The target is a DUF6908 domain-containing protein from Pirellulaceae.

Target sequence: MRSLNQKATKTFLKLVDGLDHVGANKKIDNAAGAFMPVCVEIIAEPSQFRNGCFVVAVTHYYESNGDLVTDPEVTFLVTAEKTVFPLTFEQGGVCYRVAAKIENGKIMFDKAAQRDLALFCNDWMANIAEQQDF

Starting nanobody, numbered sequentially along the chain: QVQLVETGGGLVQAGGSLRLSCAASGNISSFSVMGWYRQAPGKQRELVAAILRNGRIFYADSVQGRFTISRDNAKNAVYLQMNSLTPEDTAVYFCNARRHSQLGTIERVDYWGQGTQVTVSS

This is the structural model for those sequences.
Amino acid sequence: MRSLNQKATKTFLKLVDGLDHVGANKKIDNAAGAFMPVCVEIIAEPSQFRNGCFVVAVTHYYESNGDLVTDPEVTFLVTAEKTVFPLTFEQGGVCYRVAAKIENGKIMFDKAAQRDLALFCNDWMANIAEQQDF
Amino acid sequence: QVQLVETGGGLVQAGGSLRLSCAASGNISSFSVMGWYRQAPGKQRELVAAILRNGRIFYADSVQGRFTISRDNAKNAVYLQMNSLTPEDTAVYFCNARRHSQLGTIERVDYWGQGTQVTVSS
Repeated sequence: MRSLNQKATKTFLKLVDGLDHVGANKKIDNAAGAFMPVCVEIIAEPSQFRNGCFVVAVTHYYESNGDLVTDPEVTFLVTAEKTVFPLTFEQGGVCYRVAAKIENGKIMFDKAAQRDLALFCNDWMANIAEQQDF
Repeated sequence: QVQLVETGGGLVQAGGSLRLSCAASGNISSFSVMGWYRQAPGKQRELVAAILRNGRIFYADSVQGRFTISRDNAKNAVYLQMNSLTPEDTAVYFCNARRHSQLGTIERVDYWGQGTQVTVSS
């Protein structure tokens, strides 16, 4: 799988700083609401795959047409070595794509889709870092 | 399987108040989002209020300042306090909960209650 680049990984690790168990979460809004807050949540610990790994959701939420939607939500595998791999992409009401999944302790992934998601996330982390003054 | 049960609906005069409750059969701290939607006759279901696990709250413009969503993890319940009700608030109110369903798929899944009727008379 393609990981985030070094700069995007540094930003991502700041987003998850202090989170250490499934259900741990935070909101990042360093610009006093000038930009969409970043919602961060540990959603799984895939111990059958590897010890010390987490699955993390990073999400922008907004209200659209009488519904609460994501724009976007990406889930990430974070290893004990602090390498970060994007897994899924959701844009509410538009698309949901599974580029990779963890099943019975194994990773199964679409190589091209997962690479493209990693490239997108490199740009997205750069945008978050600028917006949230990292 | 998650089960959501709404209570607290009923008939109330305009200007009155009601408090809706949603009891969940699972630990509500497992849900990324819990909230309330409503559907009036002939209209689409619309968001009323939502509360994220991290405490962030959303309200529809039409209820801002009149309705308050809250969560009580100890009672495993979410509440909607509805004040200054008008006939336009008449609808079936549904509890909604969202979380990631399975480790392998990591999909977001929505759960819905059966709804509770709120009727506001003039």

All structures and binding outcomes here were predicted by computation, and none was measured in an assay.

## Round 1: N54H and H100F

The binder's N54, in CDR2, made a backbone hydrogen bond to target N25 and lay against K26 and K27. Its H100, in CDR3, touched target I43 and hydrogen-bonded to E73. Binding-wise, the double variant was predicted to be impaired. No reliable pose emerged. Phenylalanine cannot supply the bond to E73, but either swap could have been responsible.

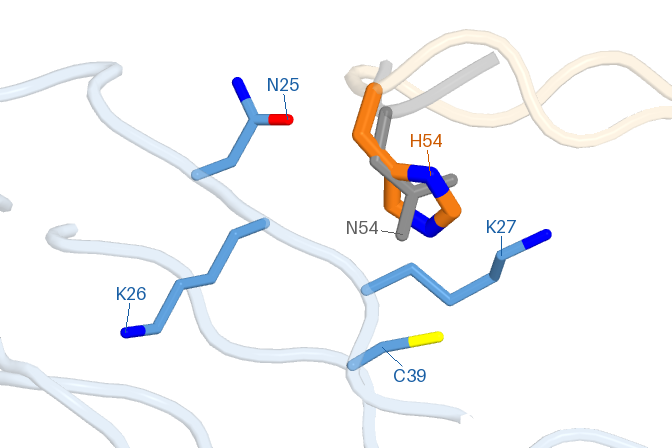
N54H overlaid on the earlier pose near target N25, K26 and K27, with the old side chain gray, the new one orange and target residues blue. These views use one predicted model apiece and draw its polar contacts as dashes; only those that persist from model to model count as bonds in the text.

## Round 2: G104A

G104, in the binder's CDR3, only grazed target I102. What G104A did, basically, was boost predicted binding, and it was carried forward. Alanine brushed target K101, I102 and E103. Such light contacts explain little, though replacing glycine may have steadied the loop.

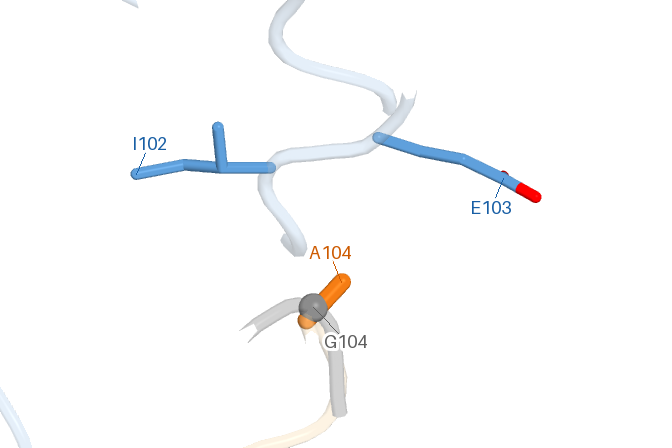
G104A beside target I102 and E103.

## Round 3: I106K

The binder's I106, in CDR3, rested on target I43 and V55. The outcome of I106K for engagement of the target was a large predicted loss. The variant had no dependable pose, probably because a charged amine suited this hydrophobic patch poorly.

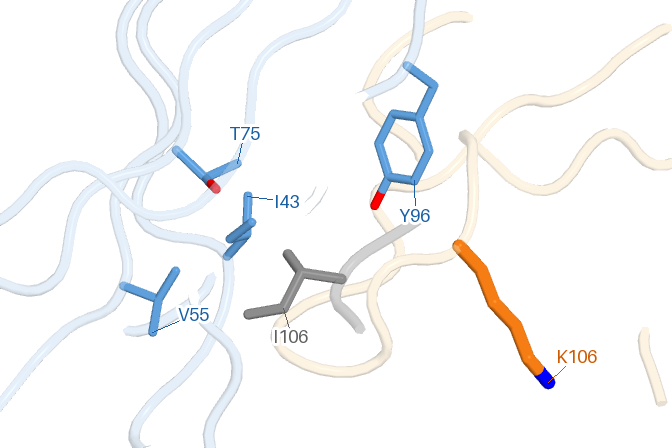
I106K overlaid on the earlier pose, with target I43, V55, T75 and Y96.

## Round 4: S32H and R108N

The binder's S32, in CDR1, hydrogen-bonded to target E41. Its R108, in CDR3, hydrogen-bonded to target Y61 and formed salt bridges with E73 and E90. The modelled interaction lost much of its strength against the best design so far. Its placement became uncertain. Asparagine lacks arginine's reach and charge, and histidine may have crowded the serine site, but the effects could not be separated.

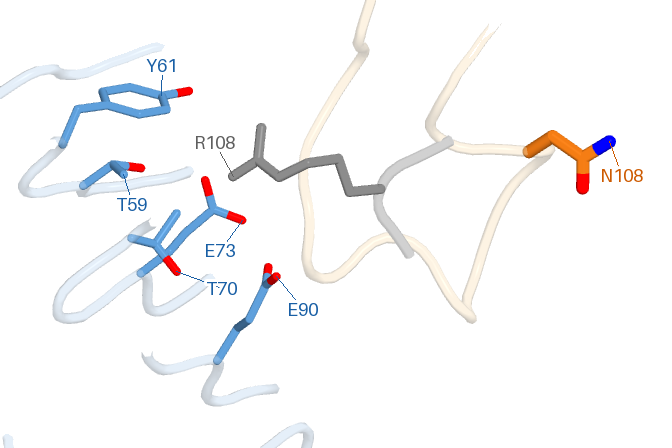
R108N overlaid on the earlier pose, with target Y61, E73 and E90.

## Round 5: F58Y

F58, in the binder's CDR2, lay against target Y61 and L68. Relative to the best design so far, F58Y seemed to strongly disfavor complex formation in the prediction. No trustworthy pose was found. The added hydroxyl may have lacked room or a polar partner.

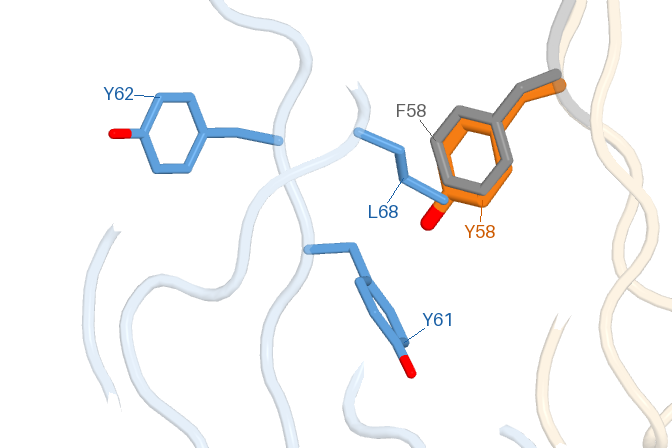
F58Y near target Y61, Y62 and L68.

## Round 6: H100L

The binder's H100 touched target I43 while hydrogen-bonding to E73. Binding-wise, the H100L variant was predicted to be badly impaired. It did not settle into a clear pose. Like phenylalanine in round 1, leucine offered E73 no hydrogen bond, suggesting that this site needed a polar group.

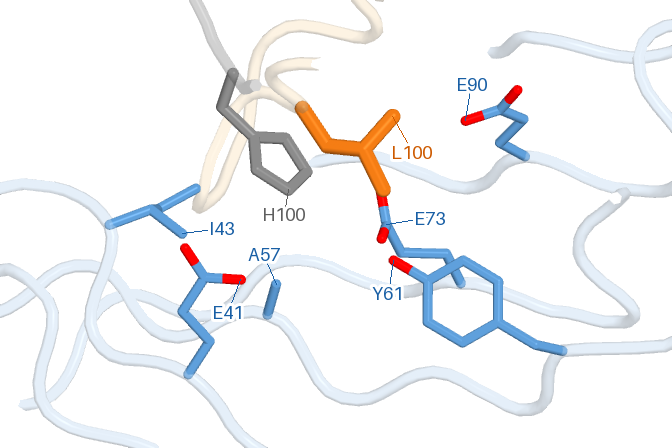
H100L overlaid on the earlier pose, with target E41, I43, E73 and E90.

## Round 7: N54G

The binder's N54 contacted target K27 and made its backbone hydrogen bond to N25. What N54G did was sharply reduce predicted binding. The pose was left in doubt. Removing the side chain may have cost the K27 contact and loosened CDR2.

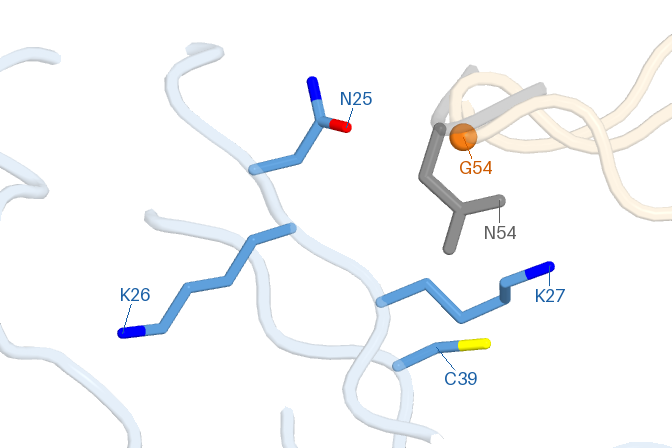
N54G near target N25, K26 and K27.

## Round 8: N54F and I106V

The binder's N54 met target N25 and K27, and its I106 sat on I43 and V55. The outcome for target engagement was a large predicted loss. No convincing pose resulted. Phenylalanine may have been too bulky or valine too short, and neither was tried alone.

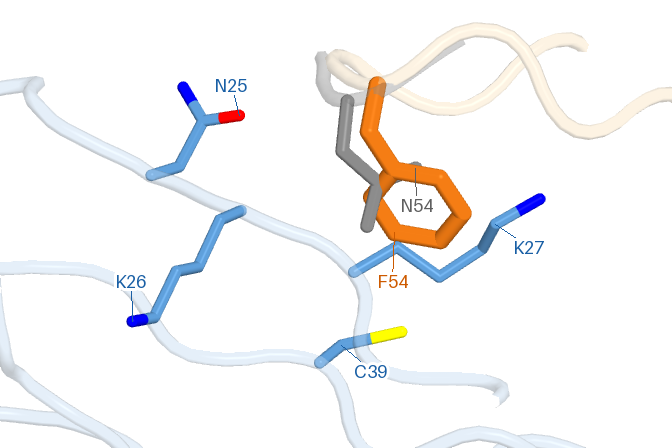
N54F near target N25, K26 and K27.

## Round 9: R56L

R56, in the binder's CDR2, leaned on target K27 and P37. The R56L variant's interaction gained predicted strength, making it the best design so far. Leucine kept both contacts, although binder R53 lost a hydrogen bond to the backbone of target G23. Leucine probably preserved the nonpolar packing while removing a positive charge next to the target's lysine.

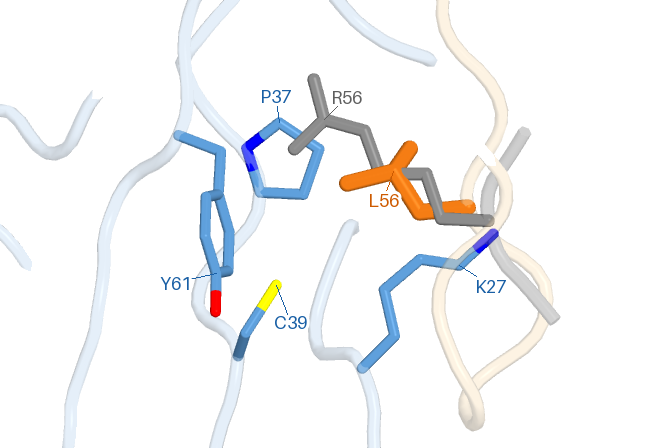
R56L beside target K27 and P37.

## Round 10: L56F

The binder's new L56 sat against target K27 and P37. Relative to the best design so far, L56F seemed to strongly disfavor the modelled complex. Phenylalanine touched the same two residues, so the contacts did not explain the drop. A broad, flat ring may have fitted less well.

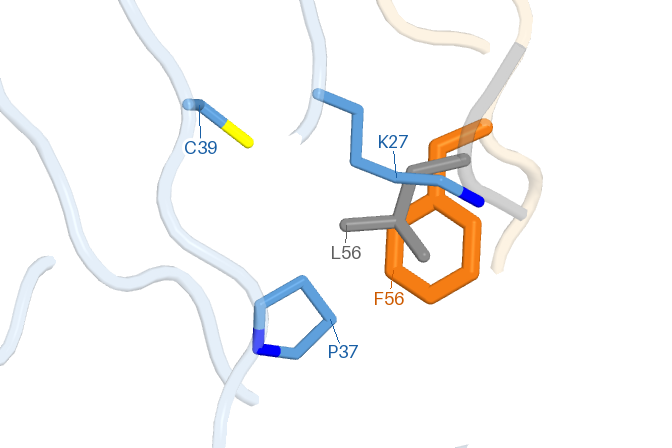
L56F beside target K27 and P37.

## Round 11: L103H

L103, in the binder's CDR3, had no lasting contact with the target. Binding-wise, the L103H variant was predicted to be essentially unchanged, and it was not kept. Histidine also found no steady partner, which probably explained the tolerance.

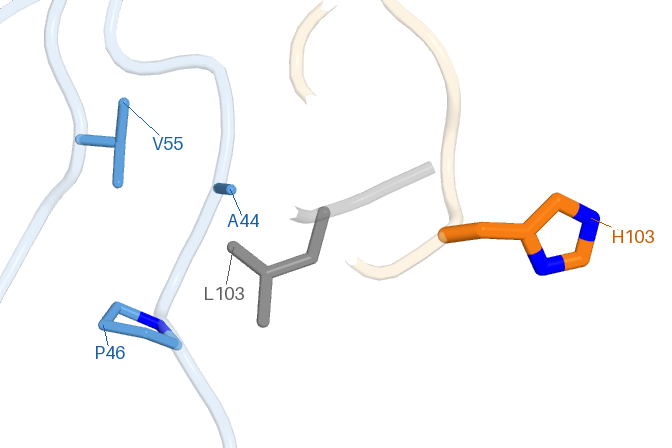
L103H with target A44, P46 and V55.

## Round 12: L56N

The binder's L56 covered target K27 and P37. What L56N did, basically, was greatly reduce predicted binding. Asparagine kept K27 but lost P37. Binder R53 regained its bond to target G23 and packed against E41, while binder I106 lost contact with target T75 and binder R108 lost its bond to Y61. A polar amide was probably a poor partner for the proline ring.

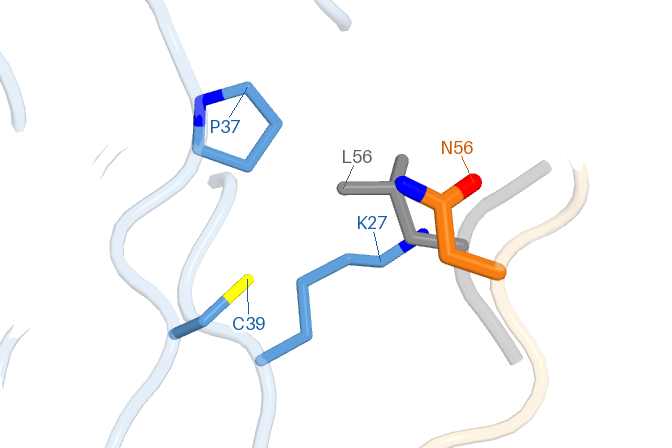
L56N near target K27 and P37.

## Round 13: L56S

This swap again replaced the binder leucine lying on target K27 and P37. The outcome of L56S for engagement was a predicted loss, though milder than with asparagine. Serine hydrogen-bonded to K27 but packed against neither residue. That bond apparently repaid only part of the lost nonpolar contact.

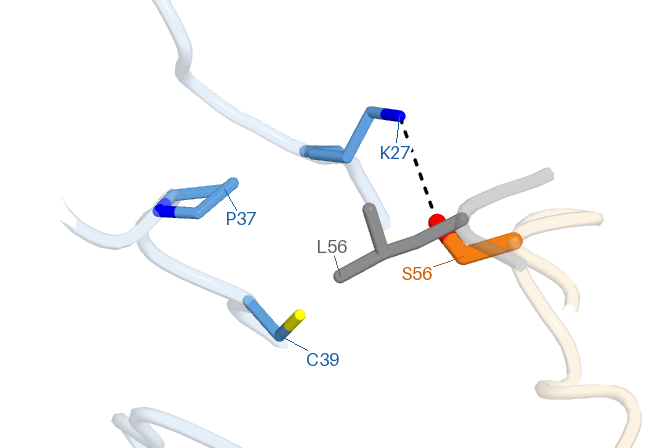
L56S near target K27 and P37.

## Round 14: S32Y

The binder's S32 hydrogen-bonded to target E41. The S32Y variant's interaction lost a great deal of predicted strength. Tyrosine gave up that bond and lay on target Y61, while binder R108 lost its hydrogen bond to Y61 and its salt bridge with E73. The large ring probably disturbed this polar network.

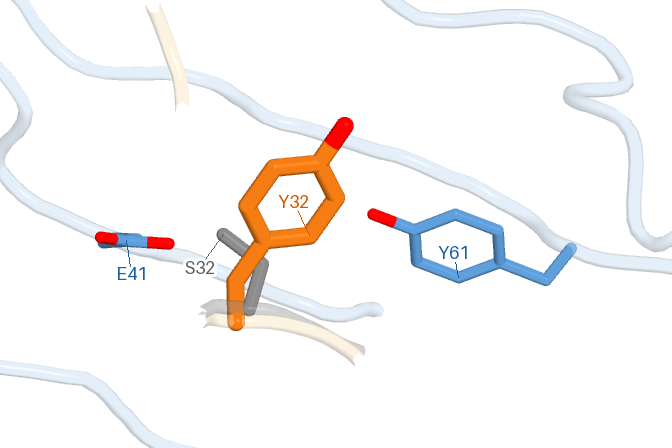
S32Y near target E41 and Y61.

## Round 15: R53K and L103H

The binder's R53, in CDR2, touched target N25 and formed a salt bridge with E41, while its L103 had no steady contact. Relative to the best design so far, the pair seemed to favor the predicted complex, and both swaps were kept. Lysine retained arginine's contacts, packed against E41 and hydrogen-bonded to the backbone of target G23. H103 still had no regular partner. Binder A104 gained packing on target K101, and binder I106 lost T75. Since L103H alone had been neutral, the gain probably came from lysine, whose slimmer tip may have fitted better.

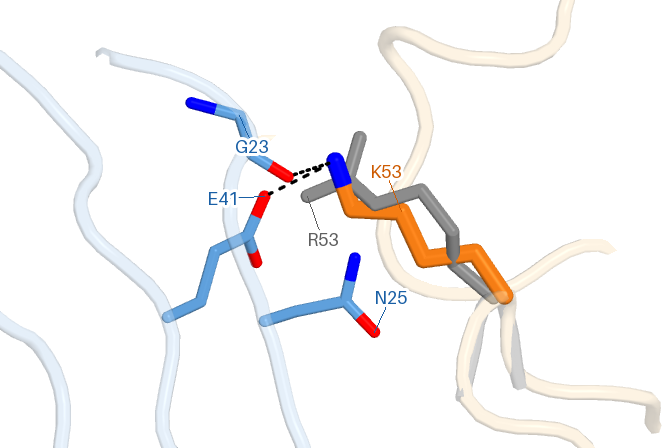
R53K with target G23, N25 and E41.

## Round 16: L56I and I106L

The binder's L56 rested on target K27 and P37, and its I106 on I43 and V55. Binding-wise, the double variant was predicted to be improved, and it became the best design so far. I56 kept both contacts. L106 traded I43 and V55 for target T75 and made a backbone hydrogen bond to Y96. The altered branching may have improved the fit at either site, so neither swap could be credited alone.

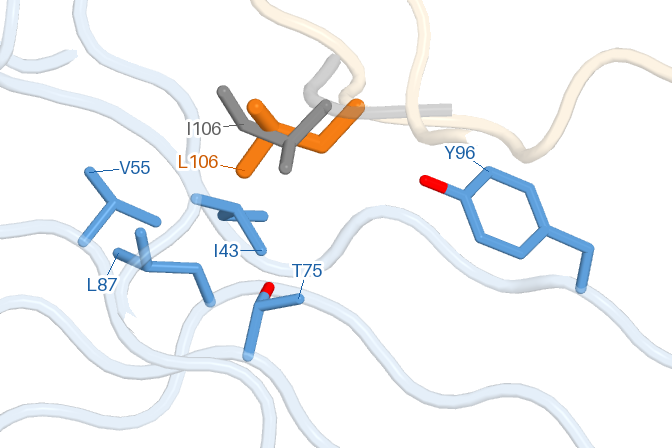
I106L among target I43, V55, T75 and Y96.

## Round 17: V33A

V33, in the binder's CDR1, nestled against target Y61 and L68. What V33A did was reduce predicted binding. Alanine lost Y61 and hardly reached L68, probably leaving a gap. Binder F58 picked up target Y62, while binder L106 lost T75.

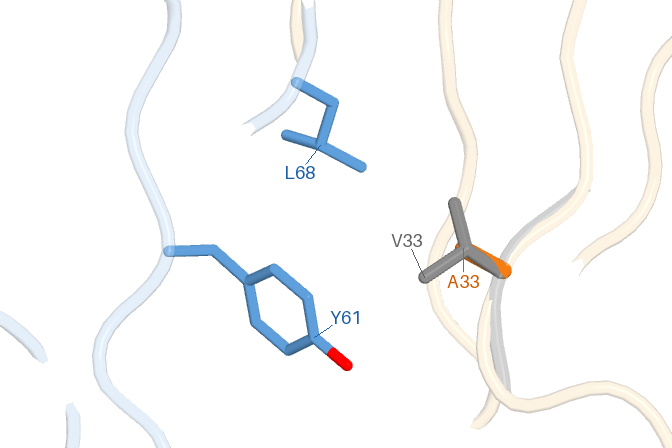
V33A near target Y61 and L68.

## Round 18: F58M

The binder's F58 lay on target Y61 and L68. The outcome of F58M for engagement was a predicted loss. Methionine kept L68 but exchanged Y61 for Y62, and binder N54 gained contact with target K26. Together with F58Y, this suggested that the site preferred an aromatic ring with no polar tip.

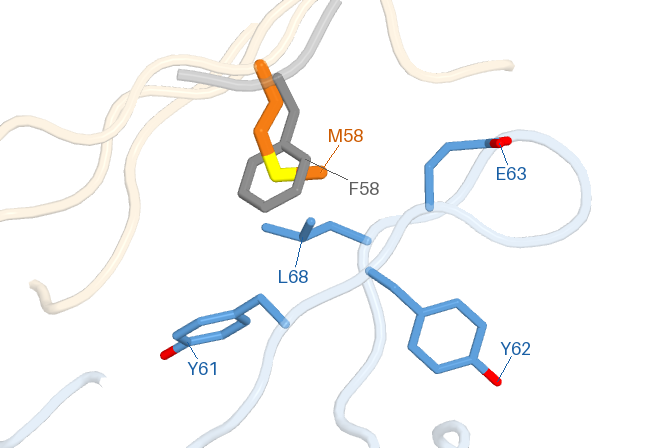
F58M near target Y61, Y62 and L68.

## The final design

The round 16 design was the best overall and was predicted to bind far better than the start, with a confidently modelled interface. It carried R53K, R56I, L103H, G104A and I106L.

Final sequence: QVQLVETGGGLVQAGGSLRLSCAASGNISSFSVMGWYRQAPGKQRELVAAILKNGIIFYADSVQGRFTISRDNAKNAVYLQMNSLTPEDTAVYFCNARRHSQHATLERVDYWGQGTQVTVSS

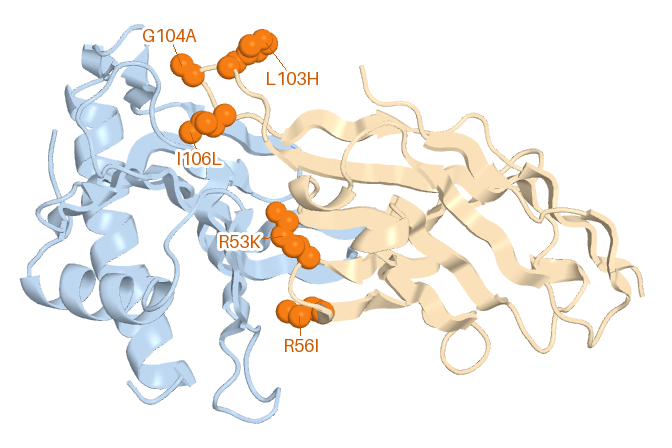
The final complex, with the target pale blue, the binder pale orange and the side chains changed from the start as orange spheres.

## What the target wanted

The predictions favored a nonpolar cover over target Y61 and L68, supplied by binder V33 and F58, with L52 also touching Y61. The target's acidic residues were best met by polar or positive partners: binder S32 and K53 at E41, H100 at E73, and R108 at E73 and E90. Binder Y37 and R98 held target D67, and L47 bonded backbone to backbone with G66, although these three binder positions were never varied.

Against target K27 and P37, the predictions favored a branched aliphatic residue at binder position 56, with asparagine retained at 54. In CDR3 they favored alanine over glycine at 104 and a hydrophobic residue at 106, where the loop's backbone bonded to target Y96. Position 103 accepted either leucine or histidine.

The predicted changes to avoid in the binder were a large ring at 32, a smaller side chain at 33, glycine at 54, polar or aromatic residues at 56, tyrosine or methionine at 58, a purely nonpolar residue at 100, and lysine at 106.